The target was a glyoxalase-like domain-containing protein from Entotheonella, possibly a single domain of it: MPFELDHVLICTHVDAPEADRLVNFGLTEGPSNVHPGQGTANRRFFFHNAMLECFWVHTPEEARNATTRPTHLWPRWQGRGGETSPFAICLRPQSPQTDIIPFPTWPYRPAYVPGPMVIHMGENASVVTEPLLFYNALGGRPDQSDSPPPLDHPMGFREVTSLRLHSPEPSPASPTLQDALQTGVFTLHTDTEYWIEVGFNQERQGKTMDFRPALPLVFCW

The starting binder was a nanobody (VHH): QVQLVESGGGLVQAGGSLRLSCAASGRTDSINYIGWFRQAPGKERDIVAAILWVFGSTYYADSVKGRFTISRDNAKNTVYLQMNSLKPEDTAVYYCNALYYDERRLKVFESWGQGTQVTVSS

Structure prediction before any mutation:
Amino acid sequence: MPFELDHVLICTHVDAPEADRLVNFGLTEGPSNVHPGQGTANRRFFFHNAMLECFWVHTPEEARNATTRPTHLWPRWQGRGGETSPFAICLRPQSPQTDIIPFPTWPYRPAYVPGPMVIHMGENASVVTEPLLFYNALGGRPDQSDSPPPLDHPMGFREVTSLRLHSPEPSPASPTLQDALQTGVFTLHTDTEYWIEVGFNQERQGKTMDFRPALPLVFCW
Amino acid sequence: QVQLVESGGGLVQAGGSLRLSCAASGRTDSINYIGWFRQAPGKERDIVAAILWVFGSTYYADSVKGRFTISRDNAKNTVYLQMNSLKPEDTAVYYCNALYYDERRLKVFESWGQGTQVTVSS
């Protein structure tokens, strides 16, 4: 499999009070980011191979500006309560030798990324009932960083090993989503609401934690 | 504001090495990325390498991959460009560049150093 999960994003309220549920559960929080010119920010939780991002819009004017508008981040965040998918999924290459991008993309050039570099945004961005898809050609495992974020979690979560996305209306899936699904990095299931299951450590312990309704998220391990 | 001061340029023979330094001062906790650009005579300014604070990753132009290494010393707020196996084509003025966010103005700003000359003789 030449592609891996880089990170998964969940839209939250401003400042992500929902992430306090993850901290109270016992996750170790990593450094946050601000996305200048995009009007968004996050709180993040890092594992050896991937990251979980809690994401919000703090400046609607920037989320609606000419550069950001084609991502549809604003309507996606506004509709996070059930009208739109509150999720984004970022893939990365398994090896730096591949130049293949796993689904149709357009080059997104936000203010916080220098000149010739782009974020490869999925062509399904305007299909707001589907997860936003993007590809980080420079992405890598957090545990291979020269200055890694906190990776140790008291319950022993090391690696994300499965991602199951539930969606009320993904049929028929756009060509972009179909290509992303063929990578095998995540699976898509029809349900009455949007939510995700994140499995850790091959789910060897058979345990779950359900954060709904505060977060549309279940951990399995 | 973020201020950038470069050093370490000079004349070197092909195959040689140089290390450029870029010292950052001011509101360095607001930097989104910092990196190196170069401009050869009669050509446009091109990106060489960058450290992306937001992504925790590095970028290298294809022409320098495997030869140049960008690194950071957080204690000194300094970014380095180690340039090995230098070629005459690497001759250029090298500029340090940073992009930073001003939360009070909700606006992105850019800073450039004054540049340092690198000359690679054959």

Residues are numbered sequentially along each chain, not by an antibody scheme. All structures were computed, and the effect of each edit was inferred from a model of the interface rather than measured.

The site was largely nonpolar and made mostly of loops. The target's Y112–M117 loop and nearby I119 and L138 met binder Y33 (CDR1), I47 (framework), L52, V54, F55 and Y59 (CDR2), and L99 (CDR3). A second patch, target V34 and P36, met binder N32 (CDR1), Y101 and V108 (CDR3). Each variant was made from the best design so far, called the baseline, and compared with it.

## F55Y+L106F

Once F55Y+L106F was made, the predicted interaction was undermined. Binder F55 had rested against target V113 and I119, while L106 had no steady partner. The variant could not be placed confidently on the target, so contacts could not show whether the added hydroxyl or the new ring was responsible.

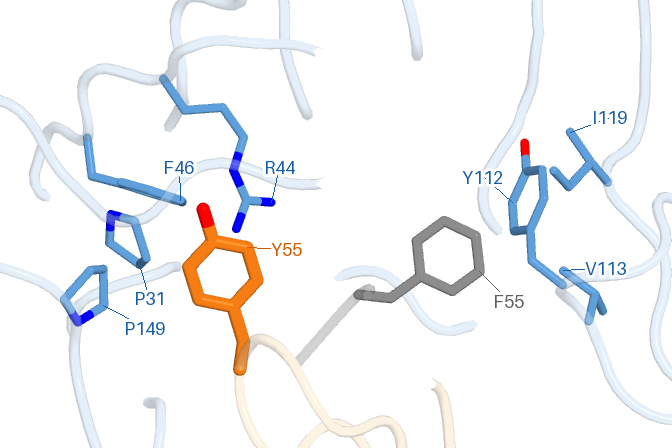
F55Y laid onto the earlier design's pose near target V113 and I119, with the old side chain gray, the new one orange and target residues blue. The close-ups each come from a single predicted structure, whose polar contacts are dashed; the text counts only contacts that most of the models share.

## L52I+V108W

With L52I+V108W, the modelled interaction was essentially undisturbed. Binder I52 kept leucine's contacts with target P114 and M117, as might be expected of an isomer. W108 reached target V34 as well as P36, but the pair brought no net gain and was dropped.

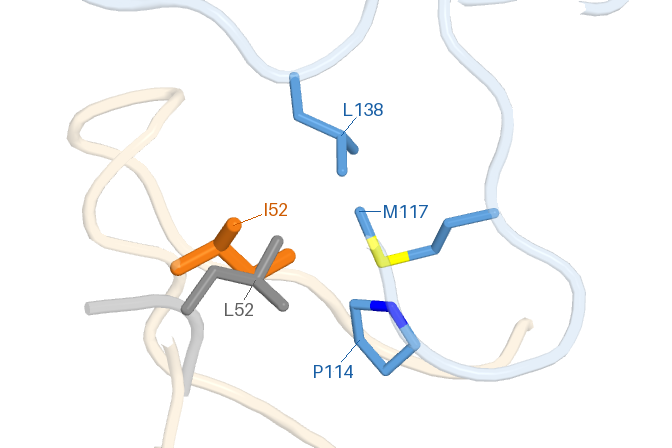
L52I beside target P114, M117 and L138.

## G56I+L106K

The variant carrying G56I+L106K was predicted to associate more readily and became the baseline. In CDR2, where glycine had made no steady contact, I56 met target F46. The backbone of binder W53 gained a hydrogen bond to target R44, and binder F55 exchanged target V113 for H7. K106 had no steady partner, so the added nonpolar surface at 56 was a plausible cause, though it was not tested alone.

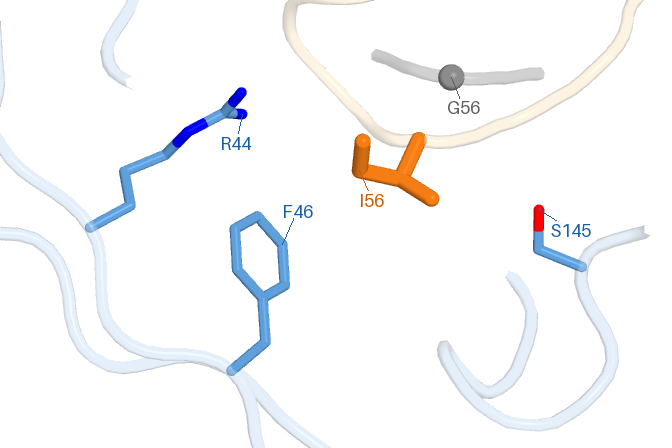
G56I with target R44, F46 and S145.

## Y33R+L52M

For Y33R+L52M, predicted binding fell sharply, and no reliable pose emerged. Binder Y33 and L52 had both leaned on target P114, and L52 also on M117. A charged arginine and a flexible methionine may have suited this nonpolar loop poorly, but their effects could not be separated.

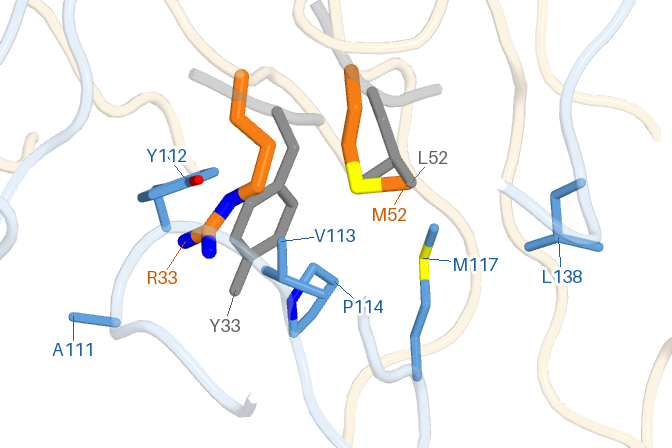
Y33R+L52M around target Y112, P114 and M117.

## N32V+V108G

Adding N32V+V108G was expected to make binding much tighter, and both edits were carried forward. Binder N32 had touched target P36 and hydrogen-bonded to the V34 backbone. Valine gave up that bond but lay against both P36 and Y112, while binder Y33 extended to target Y112 and V113. G108 only grazed target P36. A compact nonpolar residue at 32, extra room at 108, or both may have let CDR1 settle closer.

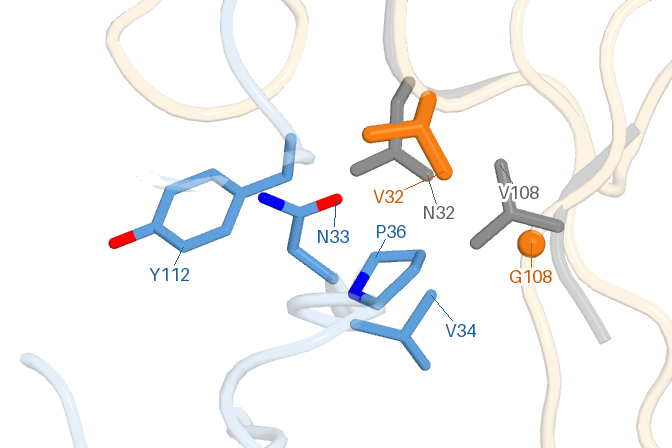
N32V+V108G near target V34, P36 and Y112.

## W53K

When W53K was modelled, the complex was stabilized, giving a new baseline. Tryptophan had contributed only its backbone hydrogen bond to target R44. Lysine kept it, bonded to the backbone of target S32 and lay along N33. Binder L52 and L99 also gained target V113 and P36, respectively, although binder V54 lost a backbone bond to R44. A slender hydrogen-bond donor apparently suited this polar edge better than a bulky ring.

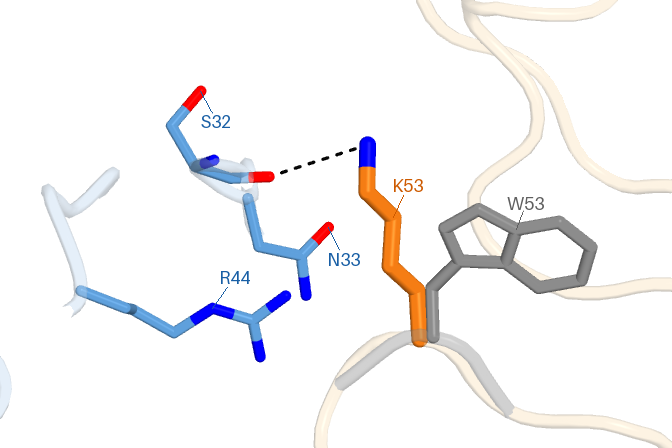
W53K with target S32, N33 and R44.

## Y33F

Once Y33F was made, predicted binding stayed about the same, and the baseline stood. The ring still met target Y112 and P114, though no longer V113. The hydroxyl therefore seemed dispensable.

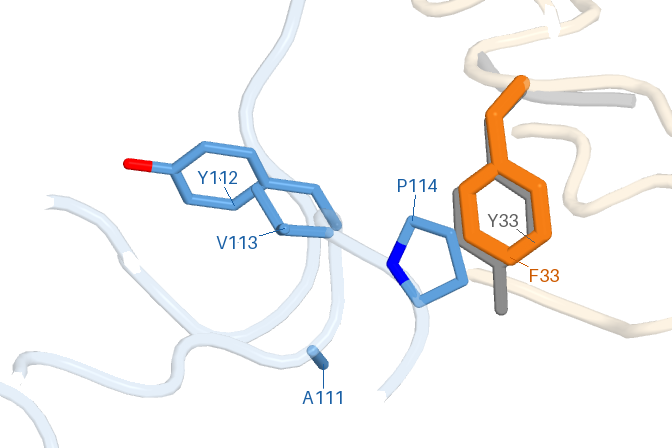
Y33F beside target Y112, V113 and P114.

## V32Y+Y59V

With V32Y+Y59V, the modelled interaction was severely undermined. Both positions kept their target partners: P36 and Y112 for 32, and M117 and L138 for 59 in CDR2. However, binder Y33 lost target Y112 and V113, and binder L52 lost V113. Extra bulk at 32 may have displaced these residues, or the shorter valine at 59 may have covered its patch less well.

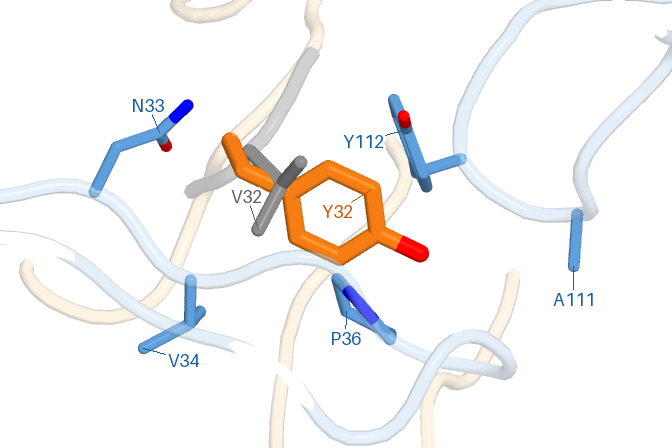
V32Y near target V34, P36 and Y112.

## K53P+G108D

The K53P+G108D variant was predicted to associate less readily. Proline retained the backbone bond to target R44 but lost lysine's contacts with S32 and N33, while D108 brought a charge against nonpolar target P36. Binder Y33 and L52 also slipped off target V113. Either edit could have accounted for the decline.

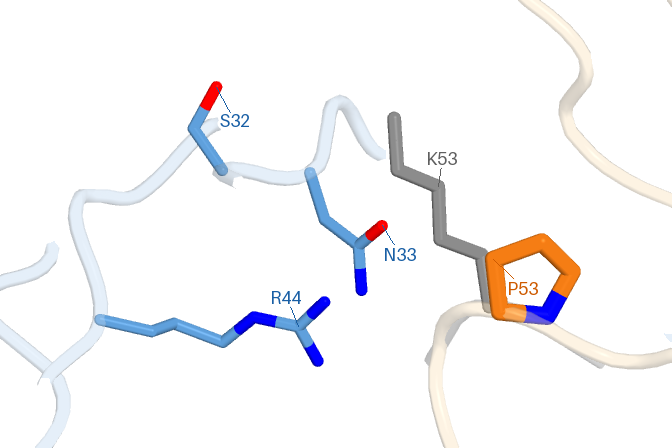
K53P with target S32, N33 and R44.

## F55Y

For F55Y alone, predicted binding was flat, and the edit was not kept. The ring left target H7, I119 and F134 for V113, M117 and L138, remaining beside N136. Binder I56 gained target G140, P142 and S145, while binder V32, Y33 and L52 lost contacts with target Y112 or V113. These changes may have offset one another.

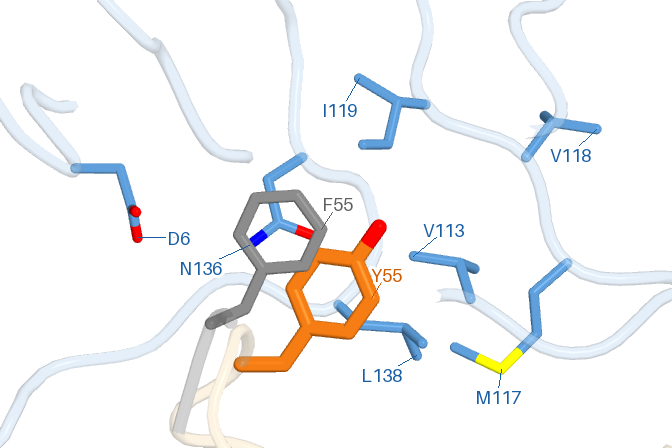
F55Y among target V113, M117, I119, N136 and L138.

## Y33S+S57W

Adding Y33S+S57W was expected to weaken binding. In CDR2, S57 had touched only target L138; tryptophan also reached V113, M117 and I119 and hydrogen-bonded to N136. Serine at 33, however, lost the ring's hold on target Y112–P114, and binder V32 and L99 lost target Y112 and P36, respectively. Losing the ring may have outweighed the new contacts, although neither edit was isolated.

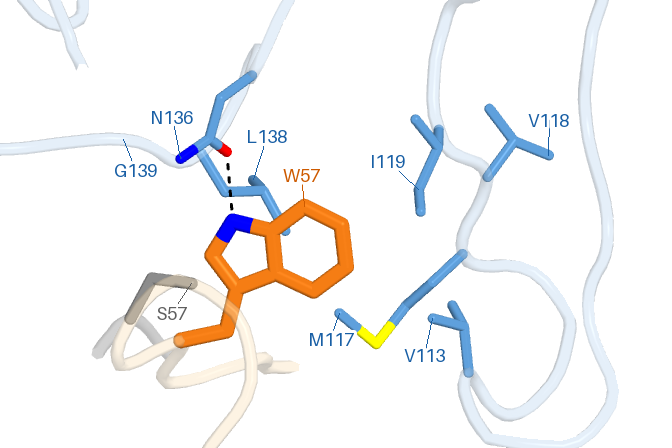
S57W near target M117, I119, N136 and L138.

## L52Y+K106Y

When L52Y+K106Y was modelled, the complex was strongly destabilized. Y52 kept leucine's partners and added hydrogen bonds to the backbone of target P114, G115 and M117. Position 106 remained peripheral, brushing target E62 but no longer H58 or T59. Binder V32 and Y33 both lost target Y112, suggesting that the larger ring at 52 may have shifted the fit. Removing a lysine near the acidic E62 could also have contributed.

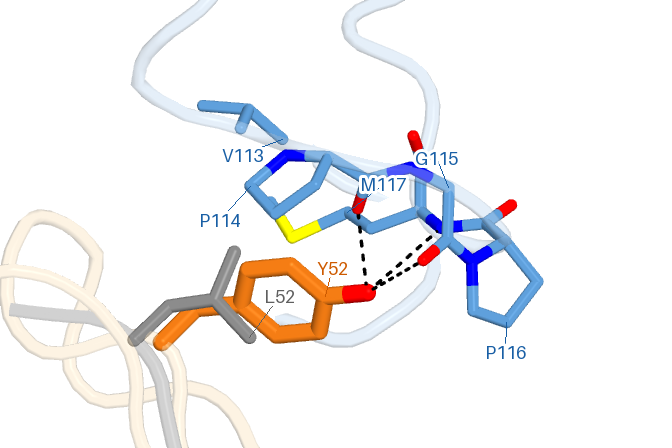
L52Y along target V113, P114, G115, P116 and M117.

## T58P+E110N

Once T58P+E110N was made, the predicted interaction was strengthened, and this variant became the baseline. Position 58 only skimmed target L138 before and after, and 110 in CDR3 had no steady partner, so direct contacts did not explain the gain. Binder F55 gained target V113, M117 and L138, while binder V32, Y33 and I47 lost target Y112, V113 and P116, respectively. Proline may have stiffened CDR2 helpfully, or removing a negative charge may have mattered.

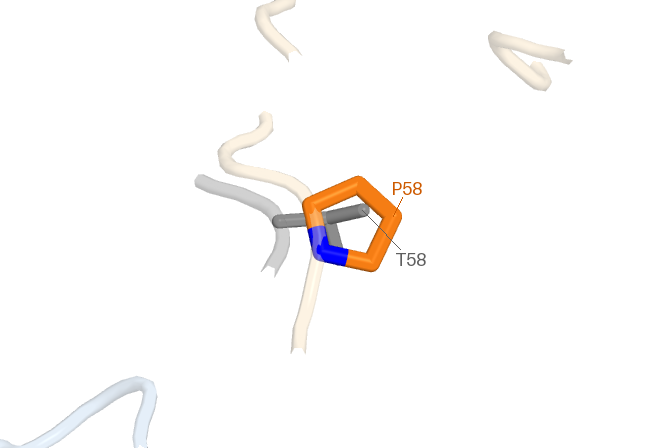
T58P, with no target residue close enough to be drawn.

## V32M+F55Y

With V32M+F55Y, the modelled interaction was greatly weakened. M32 added target V34 to P36, but Y55 lost target V113 and I119. Binder K53 lost its bond to target S32, and binder Y59 and L99 lost target P116 and P36, respectively. Since F55Y alone had been neutral, the longer methionine was the likelier cause, although the baseline had changed in between.

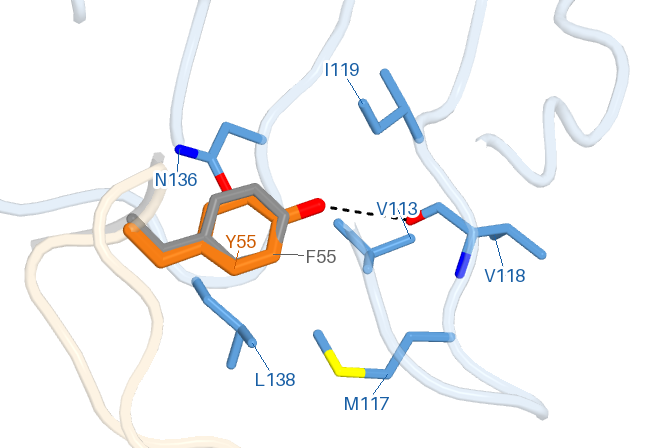
F55Y with target V113, M117, I119, N136 and L138.

## V32I

The V32I variant was predicted to associate about as readily as the baseline and was not retained. Isoleucine reached target V34 as well as P36, while binder F55 lost target M117. A slightly larger side chain with valine's branching thus seemed to be tolerated.

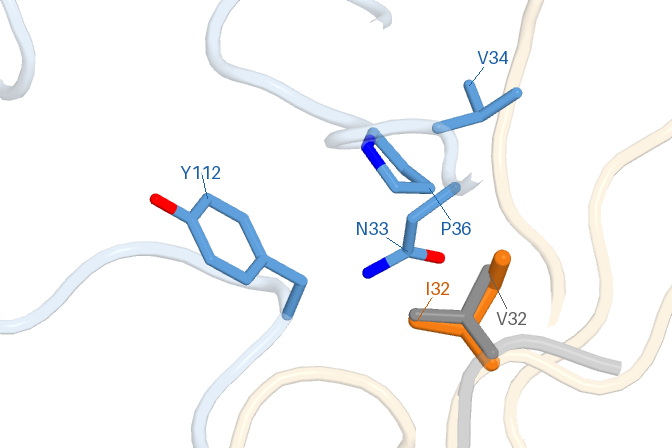
V32I near target V34, P36 and Y112.

## F55D

For F55D, predicted binding dropped steeply. Phenylalanine had spanned target V113, M117, I119, N136 and L138, whereas aspartate reached only L138. Binder K53 also lost its backbone bond to target R44, and binder V54 lost target Y112. A short, charged side chain probably could neither fill this mostly nonpolar patch nor offset the cost of shedding water there.

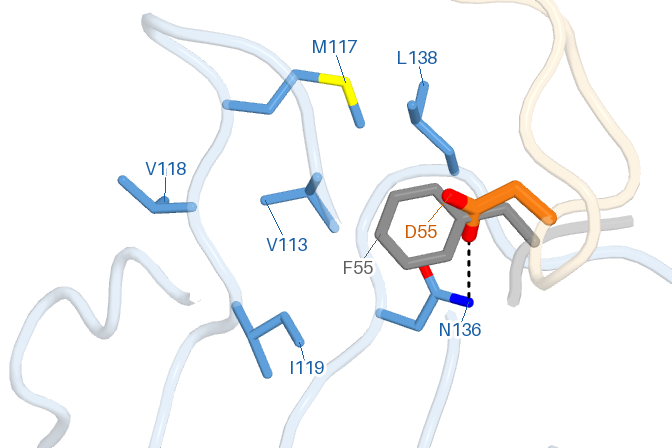
F55D among target V113, M117, I119, N136 and L138.

## The final design and the target's preferences

The best design carried N32V+W53K+G56I+T58P+L106K+V108G+E110N. It was predicted to bind far better than the starting nanobody, with a confidently modelled interface.

Its sequence was: QVQLVESGGGLVQAGGSLRLSCAASGRTDSIVYIGWFRQAPGKERDIVAAILKVFISPYYADSVKGRFTISRDNAKNTVYLQMNSLKPEDTAVYYCNALYYDERRKKGFNSWGQGTQVTVSS

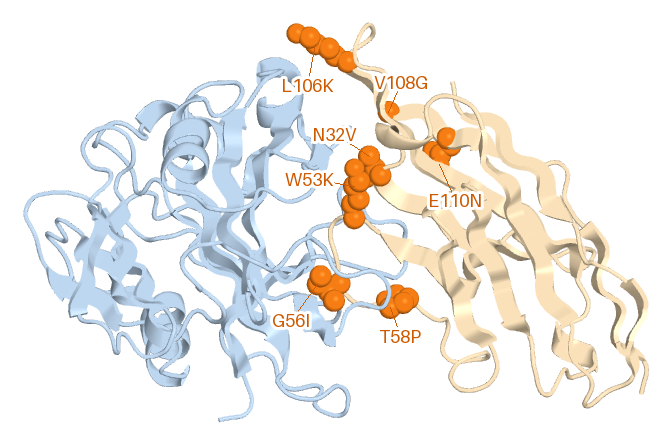
The final complex, with the target pale blue, the binder pale orange and side chains that differ from the start as orange spheres.

The predictions favored nonpolar coverage of the target's Y112–M117 loop and L138, chiefly by CDR2. The clearest preferences came from single edits: an aromatic ring at binder 55, lysine over tryptophan at 53 beside target S32 and N33, either tyrosine or phenylalanine at 33, and either valine or isoleucine at 32 against target P36.

Paired edits more tentatively favored leucine or isoleucine at binder 52, isoleucine at 56 (finally against target G140, P142 and S145), tyrosine at 59 and glycine at 108. P58, K106 and N110 arrived in improved variants without a clear role in contact. Binder I47, V54, L99 and Y101 supplied further nonpolar contacts but were never varied.

The predictions argued most directly against aspartate at binder 55. Less certainly, they disfavored losing the ring at 33, tyrosine or methionine at 32 or 52, proline at 53 and aspartate at 108. New contacts at one position did not ensure better predicted binding when the surrounding fit was lost.